Q: The target is a DUF2805 domain-containing protein from Burkholderiales: MAKTAPRLSPEDLKRVIATAWEDRPPYNKVLLEHGIGHGALVALLKRELTPTAYKLWTARGKAAKGPASKSTWPHGR

The starting binder is an antibody Fv: VH: EVQLVQSGAEVKKPGSSVKVSCKASGGLFSVLDLSWVRQAPGQGLEWMGVISPIFGTTNYAQKFQGRVTITADESTSTAYMELSSLRSEDTAVYYCARSSWWIKTSAYWGQGTLVTVSS VL: NFMLTQPHSVSESPGKTVTISCTRSSGSSGNSIFQWYQQRPGSAPTTVIYENKNRPSGVPDRFSGSIDSSSNSASLTISGLKTEDEADYYCQSFDLSRNYYVFGGGTKLTVL

Modelled complex:
């Protein structure tokens, strides 16, 4: 139950992905804004993202340091 | 089921602009990328640019930077490509295509729009 | 920035197998996403492979895609060739650093 990936509308999925890309472990911003806990978020993104996008997302989380650092999209700039 | 329906063929004079539309159905408009790709007679596919709703960005191939504008209207699920300062070498079939490197999905193509630039 | 290079043409007999290569000029193909498109004369392209190896509904299982990291390439393989497979084939990938779509030059497949 707690680790089941939620089913989201396309618009809600877009919002969750955008928040998750800017957030860091343990993903408190995703939890506060979307009601999705860390385990459910991992299940959701593993289901919905390509393996390449999922790998990039997890790599960004491992690099987290300092106060709220500004996320960058994988498209550079 | 995703379908892409484009506006009809156009004949344009050099120096003018053209705006081609691409109406999407089947959902996911706010999630998937929409690219514009053209094909001159007897030539291969040439990518022009993309609008990416997930990133909130629009990106153009360097060749078209400054001449192409891609927009989208989410309320009508319609994207647009405008190409300005037309030249005869812009004569091509213009395709819209939907895909993503972020979300697991196939790619889907519109039927194409012939734009002919002649004096 | 990278380019995708395909052979200009390939040919093979009905019933045989053909492989069309798509070589990435720089970076690694192992983390890339490759799409393959078929275009018959006078028609819009259609997708035969997405996300390296997945077939859309309606695409025969004789179409397959693969990646080879050692040669920095992707391949489209068509087994049991039929005359209706005669078409132009394009590979496409993504330049993630620029959010660019990169297309190969296309390969004309002739089935003789």

Where do they meet?

A: All structures and outcomes here are computed, not measured. Numbering runs sequentially along each chain. Heavy-chain W101, W102 and K104 in CDR-H3 hydrogen-bond along the target's R47 to T50 stretch, with the light chain alongside at T50, T52 and K55. CDR-H1 and CDR-H2 meet the target helix bearing P10, K14 and I17, and CDR-H2 also reaches the loop at W73 and H75.

Q: Would a mutant with heavy-chain L28I and T105N and light-chain N31K bind better or worse than this baseline?

A: Worse, in the prediction. Heavy-chain L28 originally rests on target P10, while heavy-chain T105 has no steady contact. Light-chain N31 hydrogen-bonds to target T52 and K55, so a lysine there might repel K55. The mutant has no reliable pose, however, and no edit can be singled out.

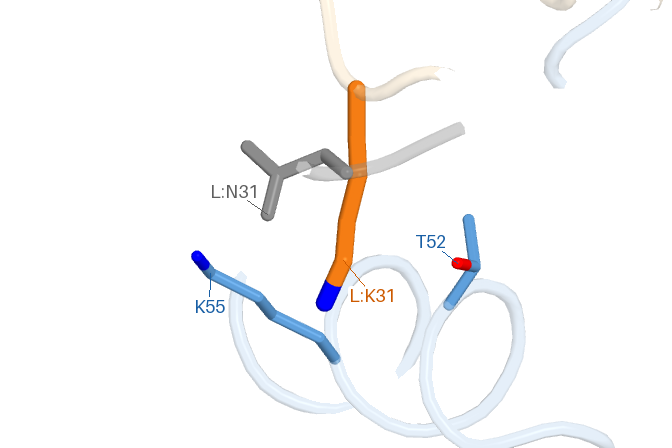
Light-chain N31K, overlaid on the earlier pose near target T52 and K55, with the old side chain gray, the new orange and the target blue. Here and below, any dashes link polar atoms that lie close in one sampled model; the discussion ignores those that don't recur across predictions.

Q: Do heavy-chain P53Q and K104W with light-chain N99S give the target a stronger partner?

A: No, a far weaker one is predicted. In the baseline, heavy-chain P53 grazes target K14, light-chain N99 meets target H75, and heavy-chain K104 hydrogen-bonds to the target backbone at R47 and E48. Tryptophan may be unable to replace lysine's bond to R47, but the mutant's placement is too uncertain to tell.

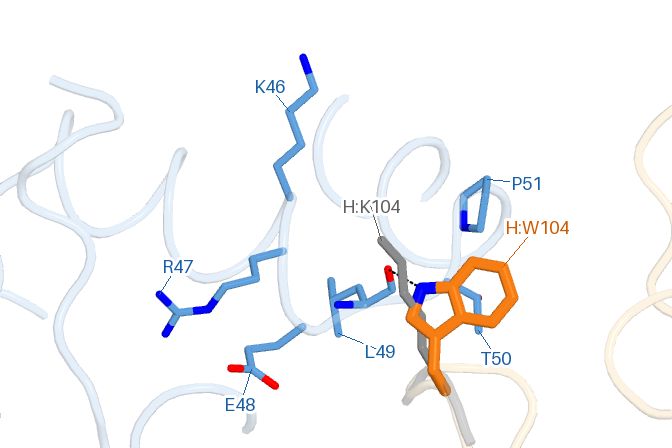
Heavy-chain K104W beside target residues K46 to P51.

Q: Is the version with heavy-chain I103F and light-chain N31H and N99P a better binder?

A: No, it is modelled as poorer, without a dependable pose. Heavy-chain I103 only brushes target I17 and E48 to T50, and phenylalanine may not fit there. The light-chain edits could also disturb the bonds to target T52 and K55 or reshape the loop touching H75.

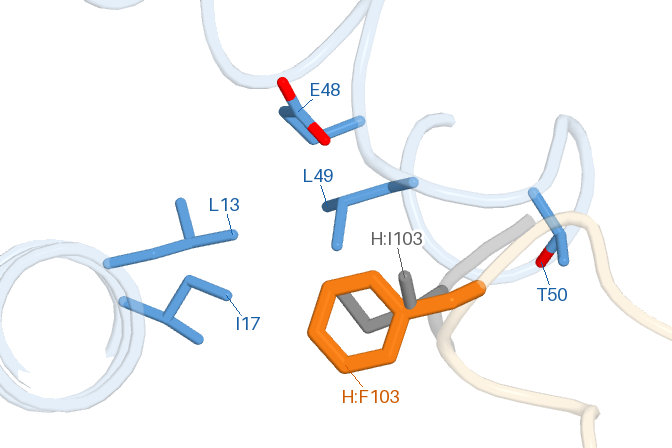
Heavy-chain I103F near target L13, I17 and L49.

Q: Would heavy-chain W102M alone bind better or worse?

A: Far better, by prediction, and it becomes the baseline. Methionine keeps the backbone bond to target T50 and the packing on W21, while trading W73 for A53. Heavy-chain V31 also gains contact with target K14. A slimmer, flexible nonpolar side chain probably settles here more easily than an indole ring.

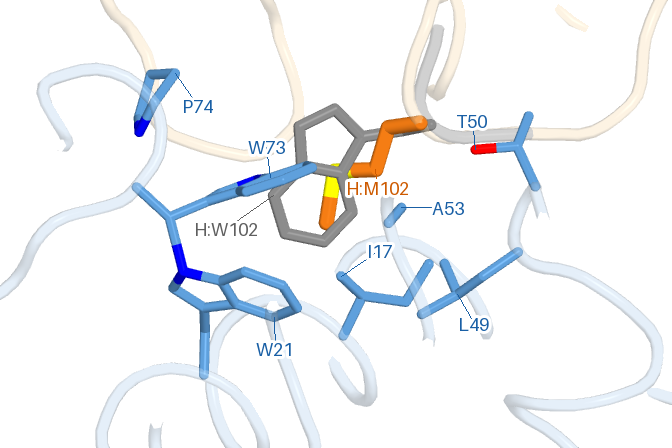
Heavy-chain W102M among target W21, T50, A53 and W73.

Q: Does heavy-chain W101K make a stronger partner?

A: No, the predicted binding is far weaker. The backbone bond to target T50 survives, but packing against A53, L56 and W73 disappears. This hydrophobic patch seems to need a broad nonpolar surface, which a thin, charged lysine cannot supply.

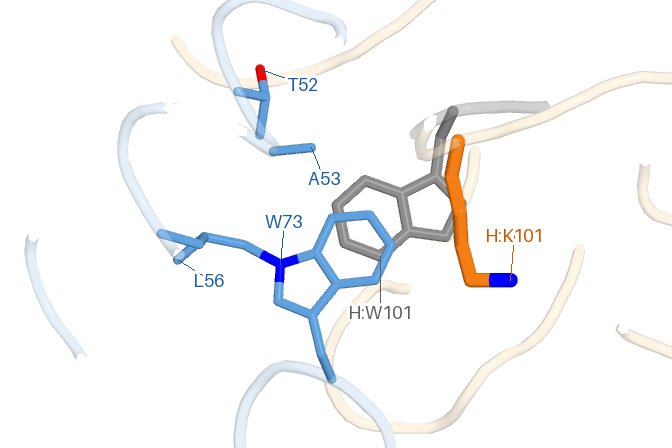
Heavy-chain W101K facing target A53, L56 and W73.

Q: Is the light-chain I33V mutant a better binder?

A: No, it is computed to be on par, so isoleucine stays. Valine, one carbon shorter, still touches target T52 but loses T50, and light-chain N31 loses its backbone bond to target T52. These contacts apparently have some slack.

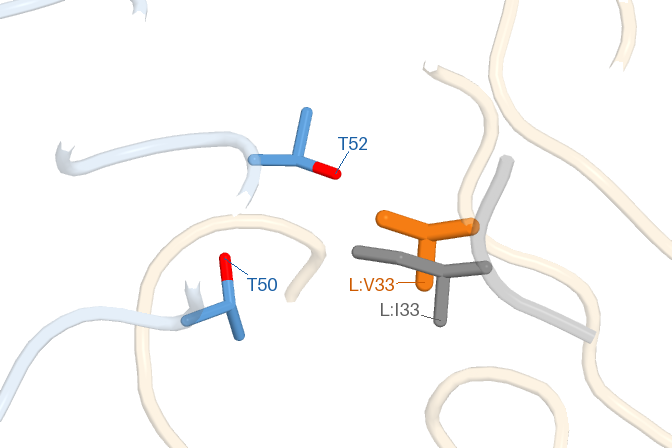
Light-chain I33V beside target T50 and T52.

Q: Would heavy-chain M102W, T105N and A107I bind better or worse?

A: Far worse, as modelled. The restored tryptophan keeps the backbone bond to target T50 but lies against H75 instead of W21 and A53, although heavy-chain F55 gains target I17. Neither other position has a steady contact before or after. The earlier single edit makes the reversal the likeliest cause.

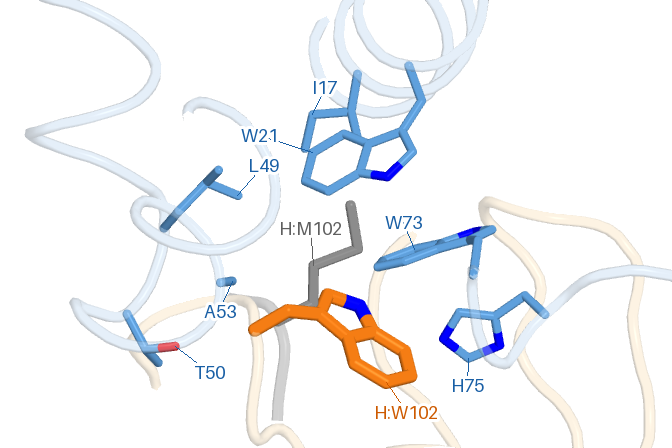
Heavy-chain M102W with target W21, T50, A53 and H75.

Q: Do heavy-chain F55I and T57A with light-chain L96Y give a stronger partner?

A: No, an equivalent one is predicted, and none is kept. Heavy-chain I55 retains target W73, loses W21, and adds packing and a backbone bond to R77. Light-chain Y96 turns a glancing contact with target T52 into packing. Meanwhile, heavy-chain A57 gives up target H75 and heavy-chain M102 loses target A53, so gains and losses may cancel.

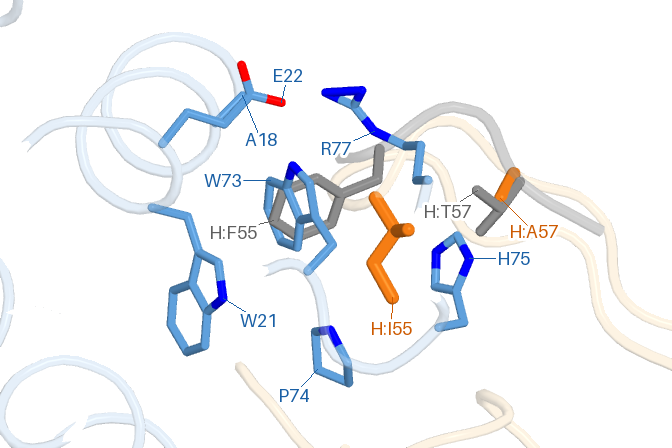
Heavy-chain F55I and T57A near target W21, W73, H75 and R77.

Q: Is the mutant with heavy-chain F55N, W101V and M102I a better binder?

A: No, it is expected to be far poorer, and it cannot be placed with confidence. The original residues together cover target W21, A53, L56 and W73. Removing two aromatic rings plausibly strips much of that cover, so this says little about isoleucine itself.

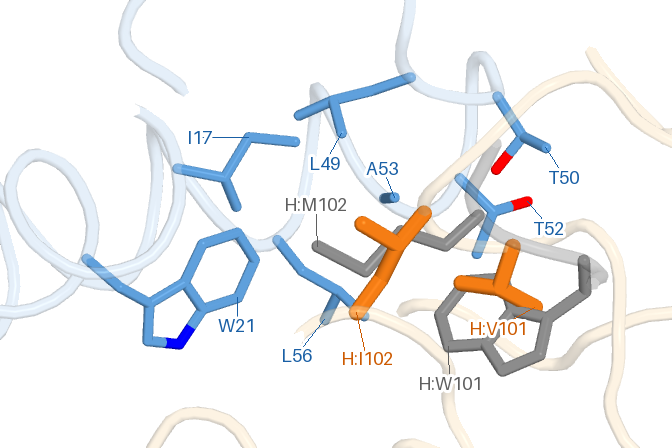
Heavy-chain M102I and W101V near target W21, A53 and L56.

Q: Would heavy-chain F55H and M102K with light-chain S97L bind better or worse?

A: Far worse, according to the prediction, with no trustworthy pose. Heavy-chain F55 and M102 both lie against target W21 in the baseline, whereas light-chain S97 has no lasting contact. Putting polar or charged groups against that ring may be costly.

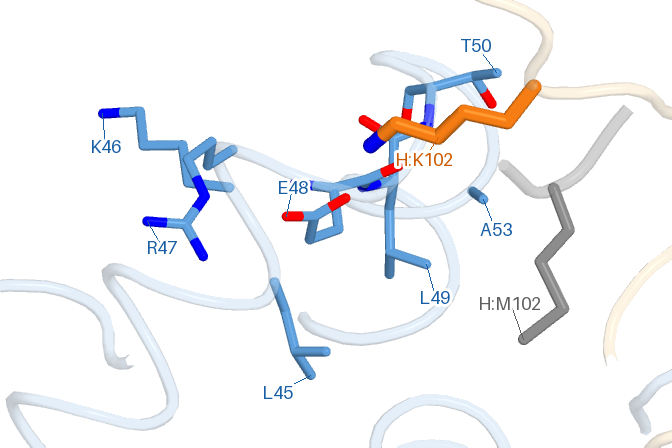
Heavy-chain M102K, overlaid on the earlier pose near target L49, T50 and A53.

Q: Do heavy-chain S30N and K104Y with light-chain N99I make a stronger partner?

A: No, a much weaker one is computed. Tyrosine packs along target L49 to P51 but lacks lysine's hydrogen bonds to R47 and E48. Heavy-chain position 30 stays marginal, and light-chain I99 adds target W73. Elsewhere, heavy-chain V31 loses target K14 and light-chain I33 loses target T50. The missing bonds are a plausible cause, though not an isolated one.

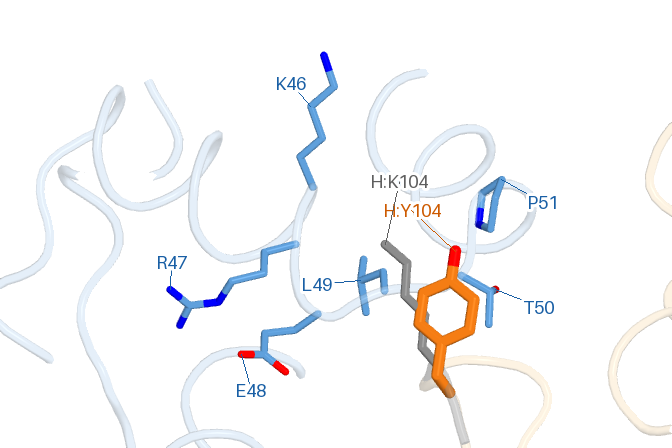
Heavy-chain K104Y along target R47 to P51.

Q: Is heavy-chain S30T a better binder?

A: No, the two are predicted to be level, and serine stays. Both only skim target P10, E11 and K14, so the extra methyl group seems to find little to pack against.

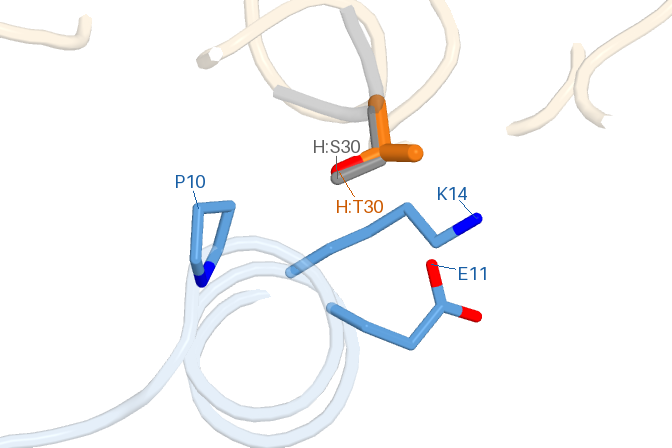
Heavy-chain S30T near target P10, E11 and K14.

Q: Would heavy-chain V31L and M102V with light-chain S97R bind better or worse?

A: Better, in the prediction, and all three enter the baseline. The longer leucine adds target L13 to its contacts with P10 and K14. Heavy-chain S30 gains packing on target K14 as heavy-chain I54 loses it. Heavy-chain V102 keeps the backbone bond to target T50 but sheds W21 and A53, and light-chain R97 just grazes target P74. Fuller coverage of the helix may explain the gain, but the edits' effects cannot be separated.

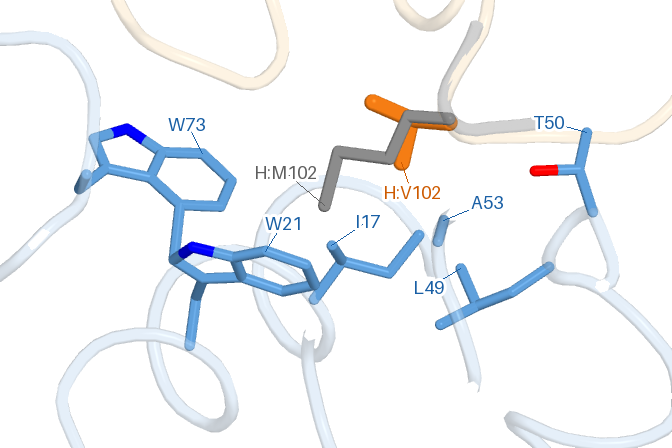
Heavy-chain M102V among target W21, T50 and A53.

Q: Does heavy-chain T57I give the target a stronger partner?

A: No, it is modelled as equivalent, so threonine remains. Packing on target H75 gives way to faint contacts with P74 to G76, suggesting that this packing contributes little.

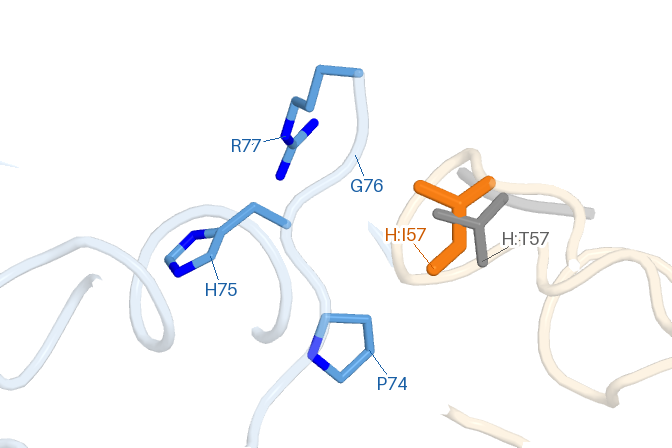
Heavy-chain T57I beside target P74 to R77.

Q: Is the version with heavy-chain L31M, I54W and W101S a better binder?

A: No, it is predicted to be far poorer. Serine keeps the backbone bond to target T50 but loses W21, A53 and L56. Methionine loses leucine's helix contacts, while heavy-chain W54 still meets target I17. Target K14 also loses its packing with heavy-chain S30 and its salt bridge to heavy-chain E74. The missing ring echoes heavy-chain W101K, though the other losses may matter too.

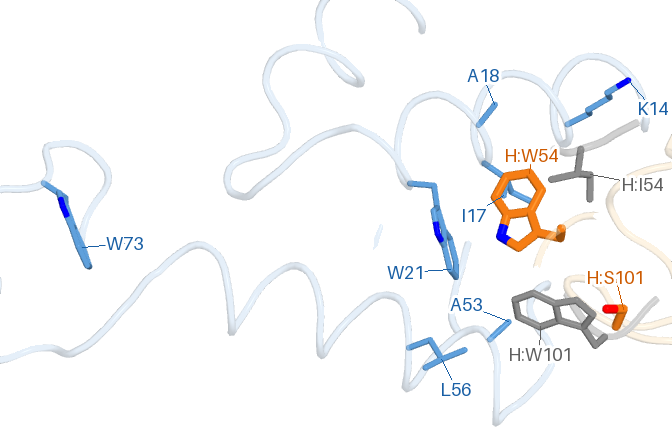
Heavy-chain W101S and I54W near target I17, W21, A53 and L56.

Q: Which design comes out best overall?

A: The one carrying heavy-chain V31L and W102V and light-chain S97R, predicted to bind far better than the start, with a confidently modelled interface: VH: EVQLVQSGAEVKKPGSSVKVSCKASGGLFSLLDLSWVRQAPGQGLEWMGVISPIFGTTNYAQKFQGRVTITADESTSTAYMELSSLRSEDTAVYYCARSSWVIKTSAYWGQGTLVTVSS VL: NFMLTQPHSVSESPGKTVTISCTRSSGSSGNSIFQWYQQRPGSAPTTVIYENKNRPSGVPDRFSGSIDSSSNSASLTISGLKTEDEADYYCQSFDLRRNYYVFGGGTKLTVL

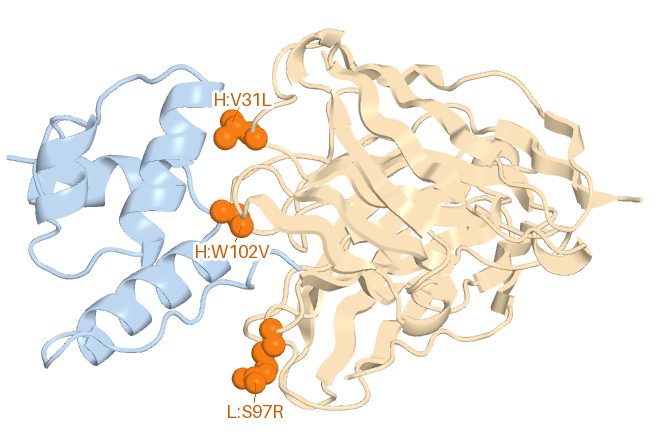
The final complex, with the target pale blue, the binder pale orange and side chains that differ from the start as orange spheres.

Q: What does this target want from a binder?

A: The predictions favor a CDR-H3 that hydrogen-bonds along target R47 to T50, with tryptophan at heavy-chain 101 covering the patch around target A53 and L56. At heavy-chain 102 they favor a smaller nonpolar residue: methionine on its own evidence, or valine alongside its companion edits. Lysine at heavy-chain 104 and leucine at heavy-chain 31 also look suitable, though both are judged only from combined edits. Heavy-chain I54, F55 and E74 add contacts with target I17, W73 and K14, respectively.

Modest changes appear tolerated at heavy-chain 30 and 57 and light-chain 33. The predictions argue against removing the ring at heavy-chain 101 or restoring tryptophan at 102 and, less certainly, against polar residues facing target W21 or aromatics at heavy-chain 104.